The binding site on this DUF4304 domain-containing protein posed a mixed chemical problem. Serine-rich loops, exposed backbone and charges of both signs lay beside aromatic side chains, so a binder had to cover nonpolar surface while replacing the hydrogen bonds that polar groups make with water. All structures and binding effects described here were computed, not measured.

Target sequence: MQPLTAQDVFRATMRDEIAPALRELGFKGSGQVYLLPSETHWAMLSFQKSASSDAAGVRFAVNFDVTTKQEWDHRRRAFGAPARPSPSWLSRGSIADQPWPGGGWMQHWWHLRINEAVRPLVDDVLSRIEHEALPAMRASMAKPSG

Starting minibinder, 82 residues: SLDFLENMSEKDLKKLFRVFFSIQEKIKEKQKKYQKKKKKKKKKGGKGDKKKGEEDDALLYILQQLRRAVYERFRAVEEEQQ

Predicted starting complex, target first:
């Protein structure tokens, strides 16, 4: 049996910890892409894995976006976007670090390292999704469809 | 500054969006190839490799913001012409 890599731990953490919690928050999906079901909007949250990831560590960010289905259909007509959105098309927002002296407006990156406990990381990811991303997504979903 | 978008035609804004989208997809394809190579060898990336990966991550974020701005301007111009 080969040793687990950080990539293996990331997949298991997503499957066993993060995805079930996201489903309790109302998301549907698996792996790295999740949707909030809506008759009028596409609302997507996705996990972006960094190219810097390797066997010792995985870096990832959380991106999200909401658009009306009417606006999405316009984008399909104008640019040939797919019938179902993907992160390539629907990821204009990100969980980001707050402005602060010495802080920036950059995406927040979590770093899952081999041989470190994942529970604090999982708790932080889920807390920021619940308290930052989800409220922003729901606020956008409450707007009239265009 | 994105002020240059305000003088662009609908047609040119569409072209610009496609350019940024194409660059984004090329970066993602490069990242997929590199990750596949590292996975096959099960190796830890060097410090230079991690810095390059982080630079690509930042560029993807910038492209995301640029595509958003270009699309929003395209829609504004398109609506003005109706």

The binder met the target through its second and third helices and their connecting loop. Swapped residues below belong to the binder, and their contact partners to the target.

## Candidate 1

The second helix received two swaps, lysine 14 to glutamine and phenylalanine 21 to isoleucine. Lys14 had touched target Ala78 and Phe79, while Phe21 lay against Ser88 and Trp89. The pair was predicted to be harmful. Gln14 preserved the lysine's contacts, but Ile21 lost Ser88, suggesting that the ring's reach mattered.

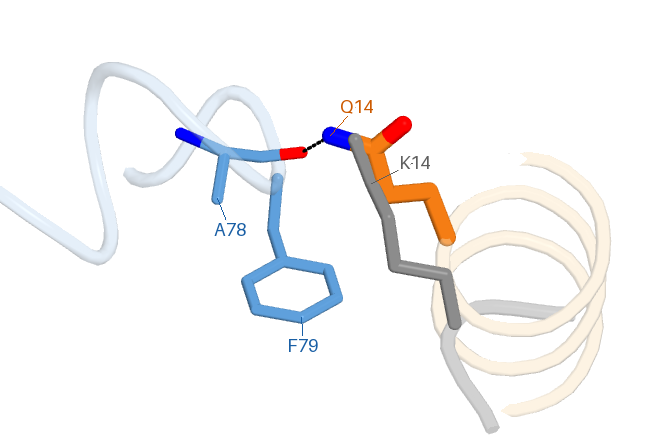
Lysine 14 to glutamine beside target Ala78 and Phe79, with the old side chain gray, the new one orange and target residues blue. Here and below, any dashes link polar atoms that lie close in one sampled model; the text goes by what most predictions agree on, which may be fewer bonds.

## Candidate 2

Glutamine 31 to aspartate accompanied arginine 68 to histidine, at positions touching target Ala51 and Arg92, respectively. By the model, this candidate was more likely to bind, and it became the current lead. Asp31 still met Ala51, and His68 added a hydrogen bond to Arg92. Removing a positive charge beside that arginine may have helped, although neither swap was tested alone.

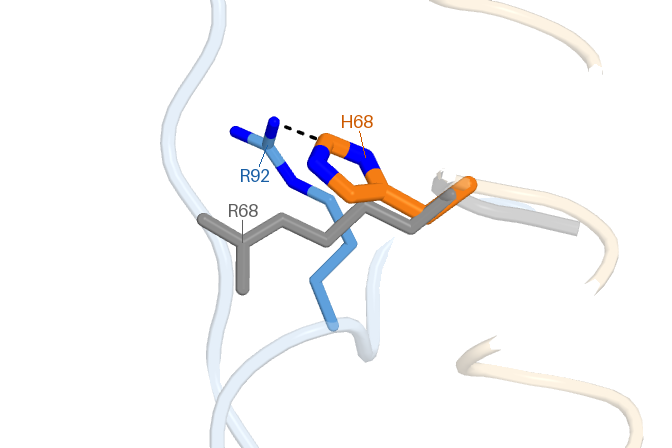
Arginine 68 to histidine beside target Arg92.

## Candidate 3

The swaps were lysine 50 to serine, glutamine 64 to aspartate and phenylalanine 74 to methionine. Lys50 had formed a salt bridge with target Asp54, Gln64 had hydrogen-bonded to Ser91 and Arg92, and Phe74 had covered Ala78 and Phe79. The combination was predicted to be very harmful. Ser50 lost the bridge, Asp64 kept only a bond to the Ser91 side chain, and Met74 lost Ala78. Any of these losses could have contributed.

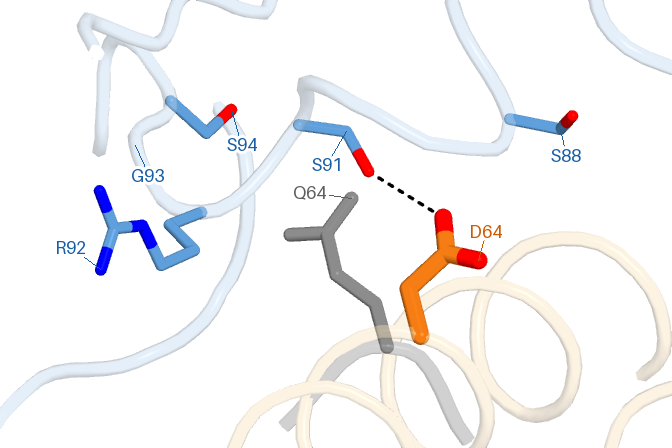
Glutamine 64 to aspartate near target Ser91 and Arg92.

## Candidate 4

Lysine 43 to glutamate and glutamate 72 to arginine reversed two charges. Lys43 had grazed target Asp54 and Ala55, whereas Glu72 had paired with Arg92. The swaps were predicted to be harmless but were not retained. Glu43 remained peripheral and Arg72 found no lasting partner, so that salt bridge appeared dispensable.

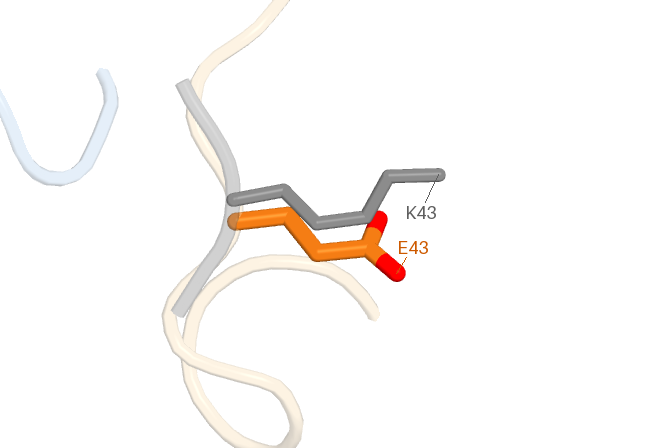
Lysine 43 to glutamate, with no target residue near enough to draw.

## Candidate 5

Aspartate 57 to isoleucine came with glutamine 65 to tyrosine. Asp57 had hydrogen-bonded to target Ser50, touched Trp109 and paired with Arg59, while Gln65 bonded to the Arg92 backbone. Binding became far less likely in the model. The binder could not be placed reliably, leaving its new contacts unknown. Isoleucine cannot reproduce aspartate's polar interactions, a plausible but unisolated cause.

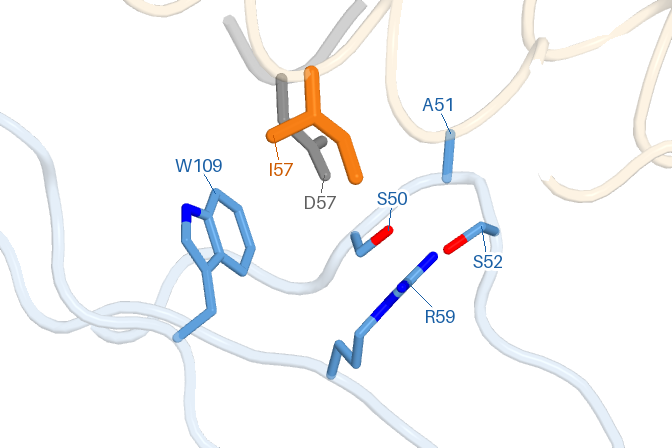
Aspartate 57 to isoleucine near target Ser50, Arg59 and Trp109.

## Candidate 6

This candidate combined phenylalanine 21 to valine with glycine 53 to tryptophan. Phe21 had rested on target Ser88 and Trp89, and Gly53 had skimmed Ser50 through Ser52. The model judged it much less likely to bind. Val21 made no stable contact, while Trp53 pressed against Ala51 and Ser52. Binder Arg18, Gln35 and Lys38 lost hydrogen bonds, perhaps because the bulky indole shifted the fit.

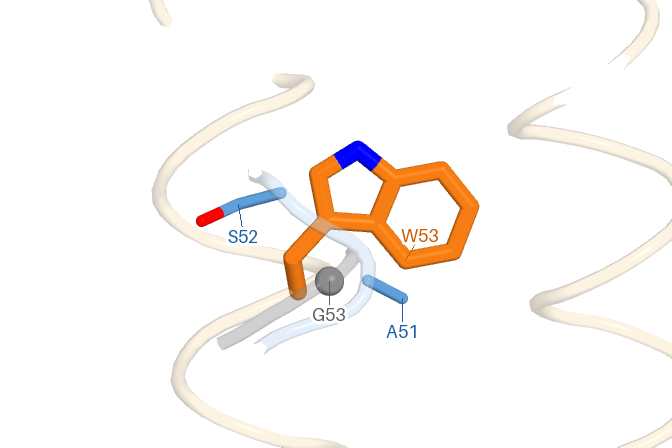
Glycine 53 to tryptophan beside target Ala51 and Ser52.

## Candidate 7

Glutamate 25 to leucine joined lysine 50 to serine and phenylalanine 74 to leucine. Glu25 had hydrogen-bonded to target Ser88, Lys50 had paired with Asp54, and Phe74 had covered Ala78 and Phe79. The set was predicted to be harmful. Both polar interactions disappeared and Leu74 reached only Phe79, so the cost may have been shared.

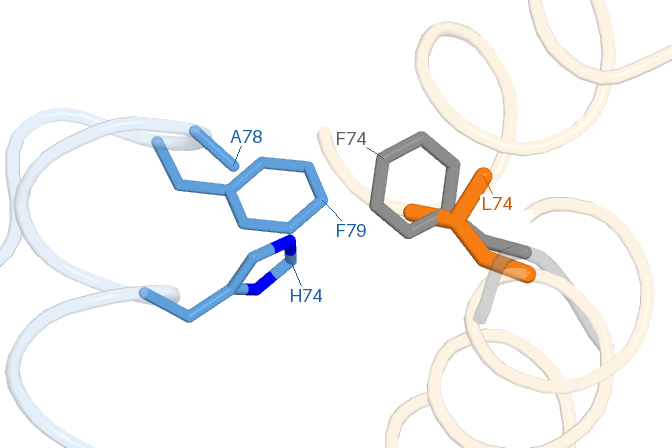
Phenylalanine 74 to leucine near target His74, Ala78 and Phe79.

## Candidate 8

The swaps were lysine 39 to arginine, glutamate 54 to aspartate and tyrosine 71 to glutamate. Lys39 had sat near target Arg11, Glu54 against Arg59, and Tyr71 across Glu71, Arg75 and Phe79. Modelled binding became less likely. Asp54 and the new glutamate formed salt bridges with Arg59 and Arg75, but Arg39 still faced a like charge. The bridges perhaps failed to offset lost hydrogen bonds, including tyrosine's to target Glu71.

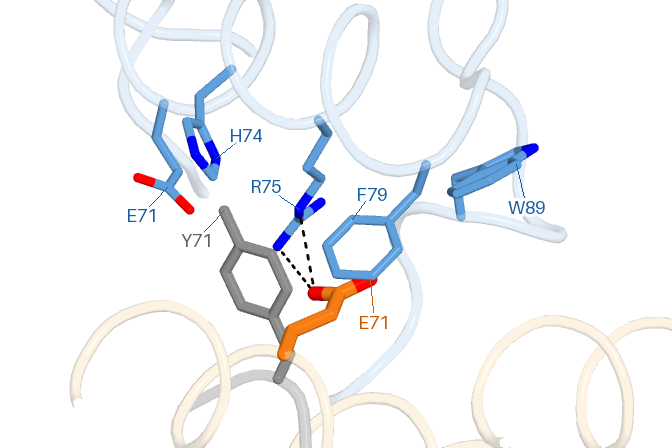
Tyrosine 71 to glutamate near target Glu71, Arg75 and Phe79.

## Candidate 9

Phenylalanine 17 to tyrosine was paired with glutamine 64 to arginine. Phe17 had touched target Phe79 and Trp89, and Gln64 had bonded to Ser91 and Arg92. Predicted to be helpful together, both swaps entered the current lead. Tyr17 kept the aromatic contacts, while Arg64 held the Ser91 backbone but lost Arg92. These contacts did not explain the gain.

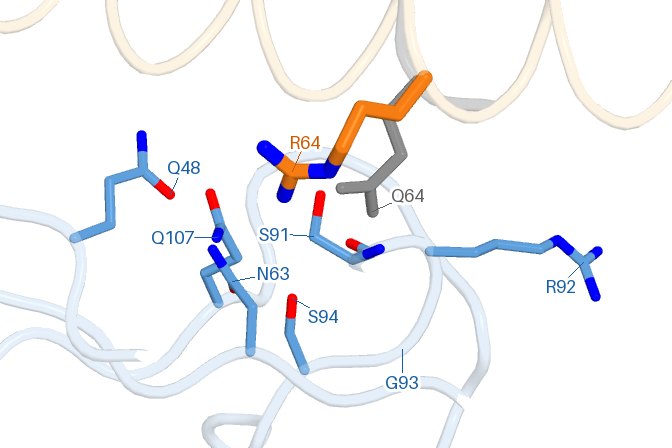
Glutamine 64 to arginine near target Ser91, Arg92 and Ser94.

## Candidate 10

Phenylalanine 21 to isoleucine, lysine 38 to phenylalanine and phenylalanine 74 to asparagine were tried together. Phe21 had met target Ser88 and Trp89, Lys38 had engaged Ser53 and Asp54, and Phe74 had covered Ala78 and Phe79. The predicted effect was severely harmful. Ile21 retained only Trp89, Asn74 only Phe79, and Phe38 scarcely reached the target, suggesting poorer packing at all three positions.

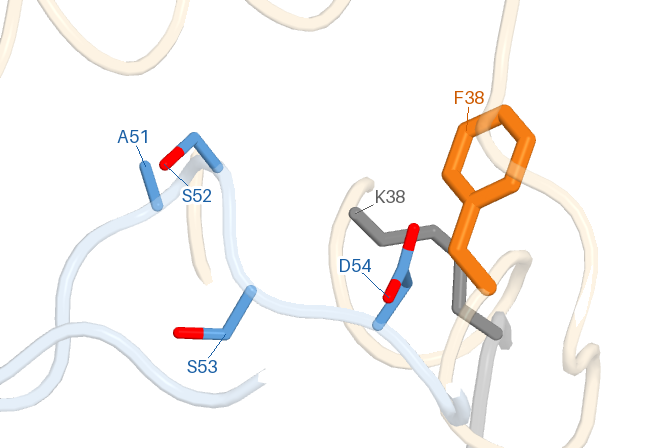
Lysine 38 to phenylalanine near target Ser53 and Asp54.

## Candidate 11

The swaps were lysine 38 to valine, glycine 45 to isoleucine and glycine 53 to alanine. Lys38 had engaged target Ser53 and Asp54, the Gly45 backbone had bonded to Asp54, and Gly53 had brushed Ser50 through Ser52. More likely to bind according to the model, this candidate became the current lead. Val38 touched only Asp54, Ile45 kept the backbone bond while covering Ser52 and Asp54, and Ala53 settled against Ala51 and Ser52. Together, these aliphatic groups probably fitted the target loop more closely.

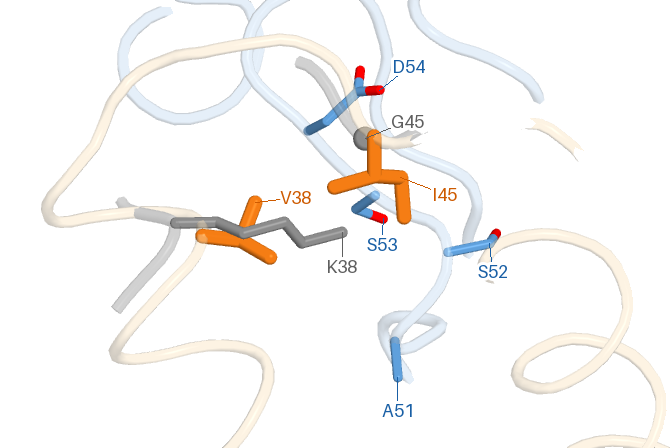
Lysine 38 to valine and glycine 45 to isoleucine around target Ala51 through Asp54.

## Candidate 12

The third helix received glutamate 54 to proline and histidine 68 to glycine. Glu54 had formed a salt bridge with target Arg59, and His68 a hydrogen bond with Arg92. The pair was predicted to be harmful. Both interactions vanished, and proline and glycine may also have destabilized the helix.

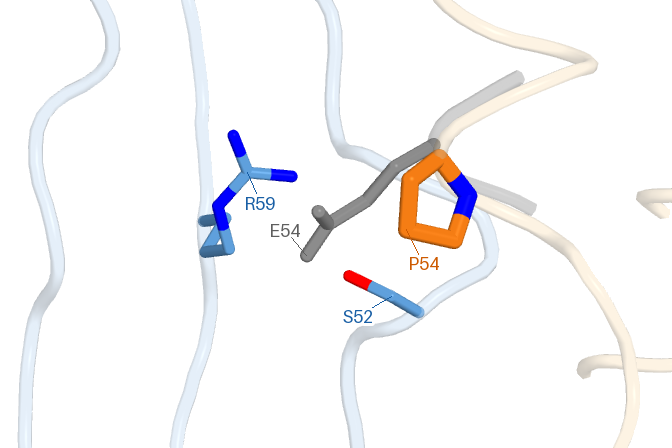
Glutamate 54 to proline near target Ser52 and Arg59.

## Candidate 13

Arginine 64 to tryptophan accompanied tyrosine 71 to alanine. Arg64 had bonded to the target's Ser91 backbone, and Tyr71 had spanned Glu71, Arg75 and Phe79. By the model, the result was less likely to bind. Trp64 lay against Gln48 and Ser91, and Ala71 no longer reached Glu71. Each position gave up a hydrogen bond, which plausibly contributed.

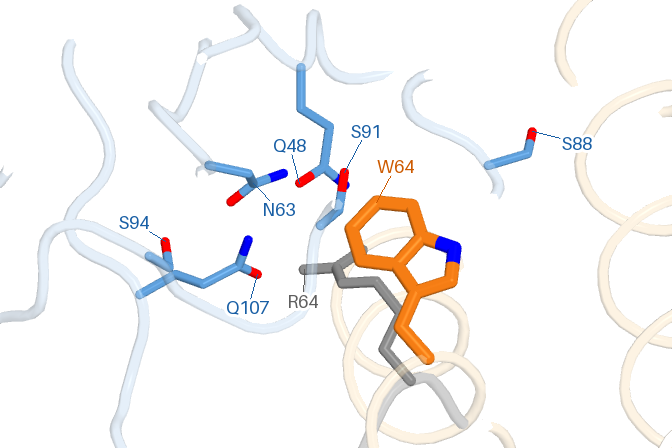
Arginine 64 to tryptophan near target Gln48, Ser88 and Ser91.

## Candidate 14

Lysine 44 to methionine came with phenylalanine 74 to tyrosine. Lys44 had touched target Asp54 and Ala56, and Phe74 had covered Ala78 and Phe79. The swaps were predicted to be harmless, and the current lead stood. Met44 kept only Ala56, while Tyr74 retained its packing and hydrogen-bonded to target His74, suggesting that either ring suited this spot.

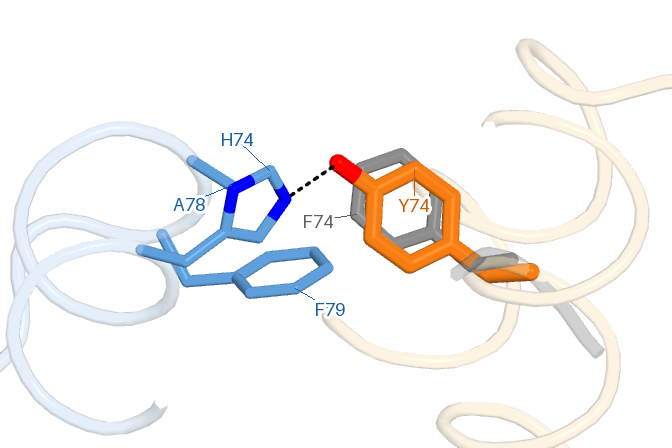
Phenylalanine 74 to tyrosine beside target His74, Ala78 and Phe79.

## Candidate 15

Glutamine 35 to phenylalanine was combined with arginine 64 to tryptophan. Gln35 had hydrogen-bonded to target Gln7 and the backbone of Ala51 and Ser53, and Arg64 to that of Ser91. The model rated the combination harmful. Phe35 touched Ala51, and Trp64 touched Gln48, Asn63 and Ser91, but this packing apparently could not replace the hydrogen bonds.

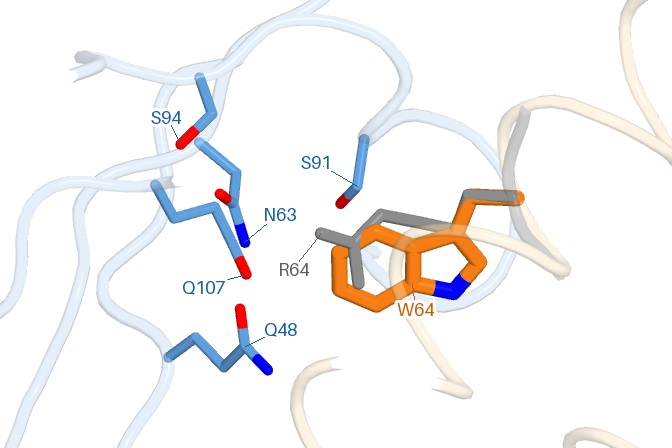
Arginine 64 to tryptophan near target Gln48, Asn63 and Ser91.

## Candidate 16

The swaps were lysine 39 to asparagine and isoleucine 45 to valine. Lys39 had touched target Gln7 near the like-charged Lys49, and Ile45 had covered Ser52 and Asp54. Modelled binding was about as likely as before, and neither swap was kept. Asn39 gained a hydrogen bond to Gln7 while Val45 lost Ser52, changes that may have been minor or offsetting.

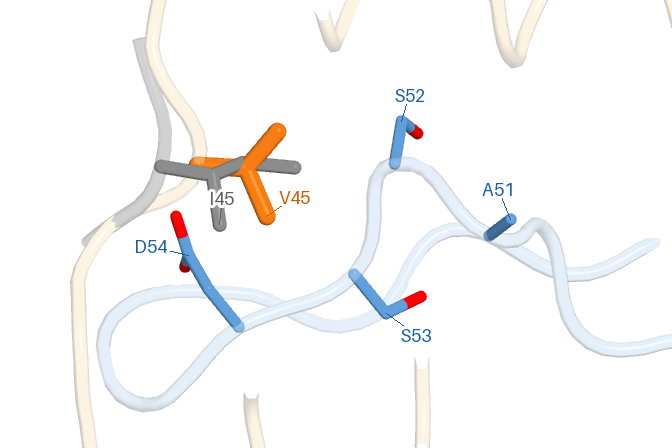
Isoleucine 45 to valine near target Ser52 and Asp54.

## Candidate 17

Isoleucine 45 to leucine was paired with arginine 64 to lysine. Ile45 had contacted target Ser52 and Asp54, and Arg64 had held Ser91. Predicted to be harmless, the pair left the current lead in place. Leu45 preserved isoleucine's contacts, and Lys64 kept Ser91 while adding Arg92 contact and hydrogen bonds to Asn63 and Ser94. Similar chemistry apparently sufficed, with no evident benefit from the extra bonds.

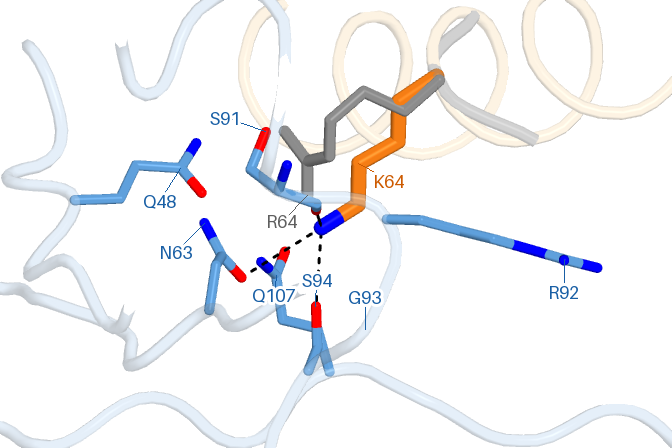
Arginine 64 to lysine near target Asn63, Ser91 and Ser94.

## The resulting design

Candidate 11 was the best overall and, by the model, far more likely to bind than the starting design. It carried Asp31 and His68 from candidate 2, Tyr17 and Arg64 from candidate 9, and its own Val38, Ile45 and Ala53.

Final sequence: SLDFLENMSEKDLKKLYRVFFSIQEKIKEKDKKYQKKVKKKKKKIGKGDKKKAEEDDALLYILRQLRHAVYERFRAVEEEQQ

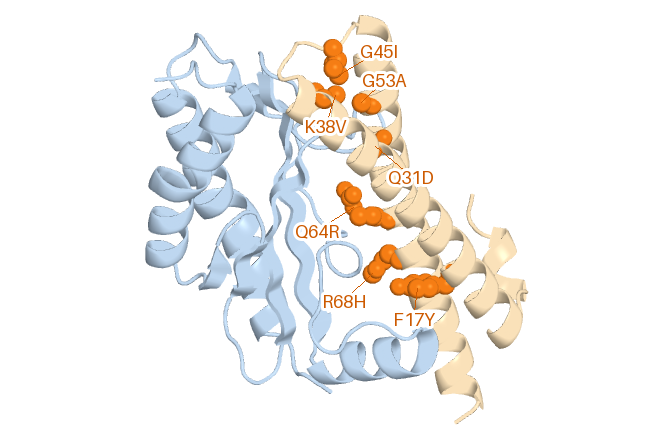
The final complex, with the target pale blue, the binder pale orange and side chains differing from the start as orange spheres.

Because swaps always came in groups, preferences at single positions remained inferences. The predictions favored aromatic rings at binder positions 17, 21, 71 and 74, around target Phe79 and Trp89. Against the target loop from Ala51 to Asp54, they favored aliphatic side chains at 38 and 45 and a small alanine at 53. The preferred polar pairings were binder Gln35 with that loop's backbone, Lys50 with target Asp54, binder Glu54 and Asp57 with target Arg59, arginine or lysine at 64 with target Ser91, and His68 with target Arg92.

The predictions disfavored removing the rings at 21, 71 or 74, placing bulky aromatics at 35, 38, 53 or 64, and putting aspartate at 64. They also argued against trading the binder's Asp57 for a nonpolar residue, or introducing proline or glycine at contact positions in its third helix.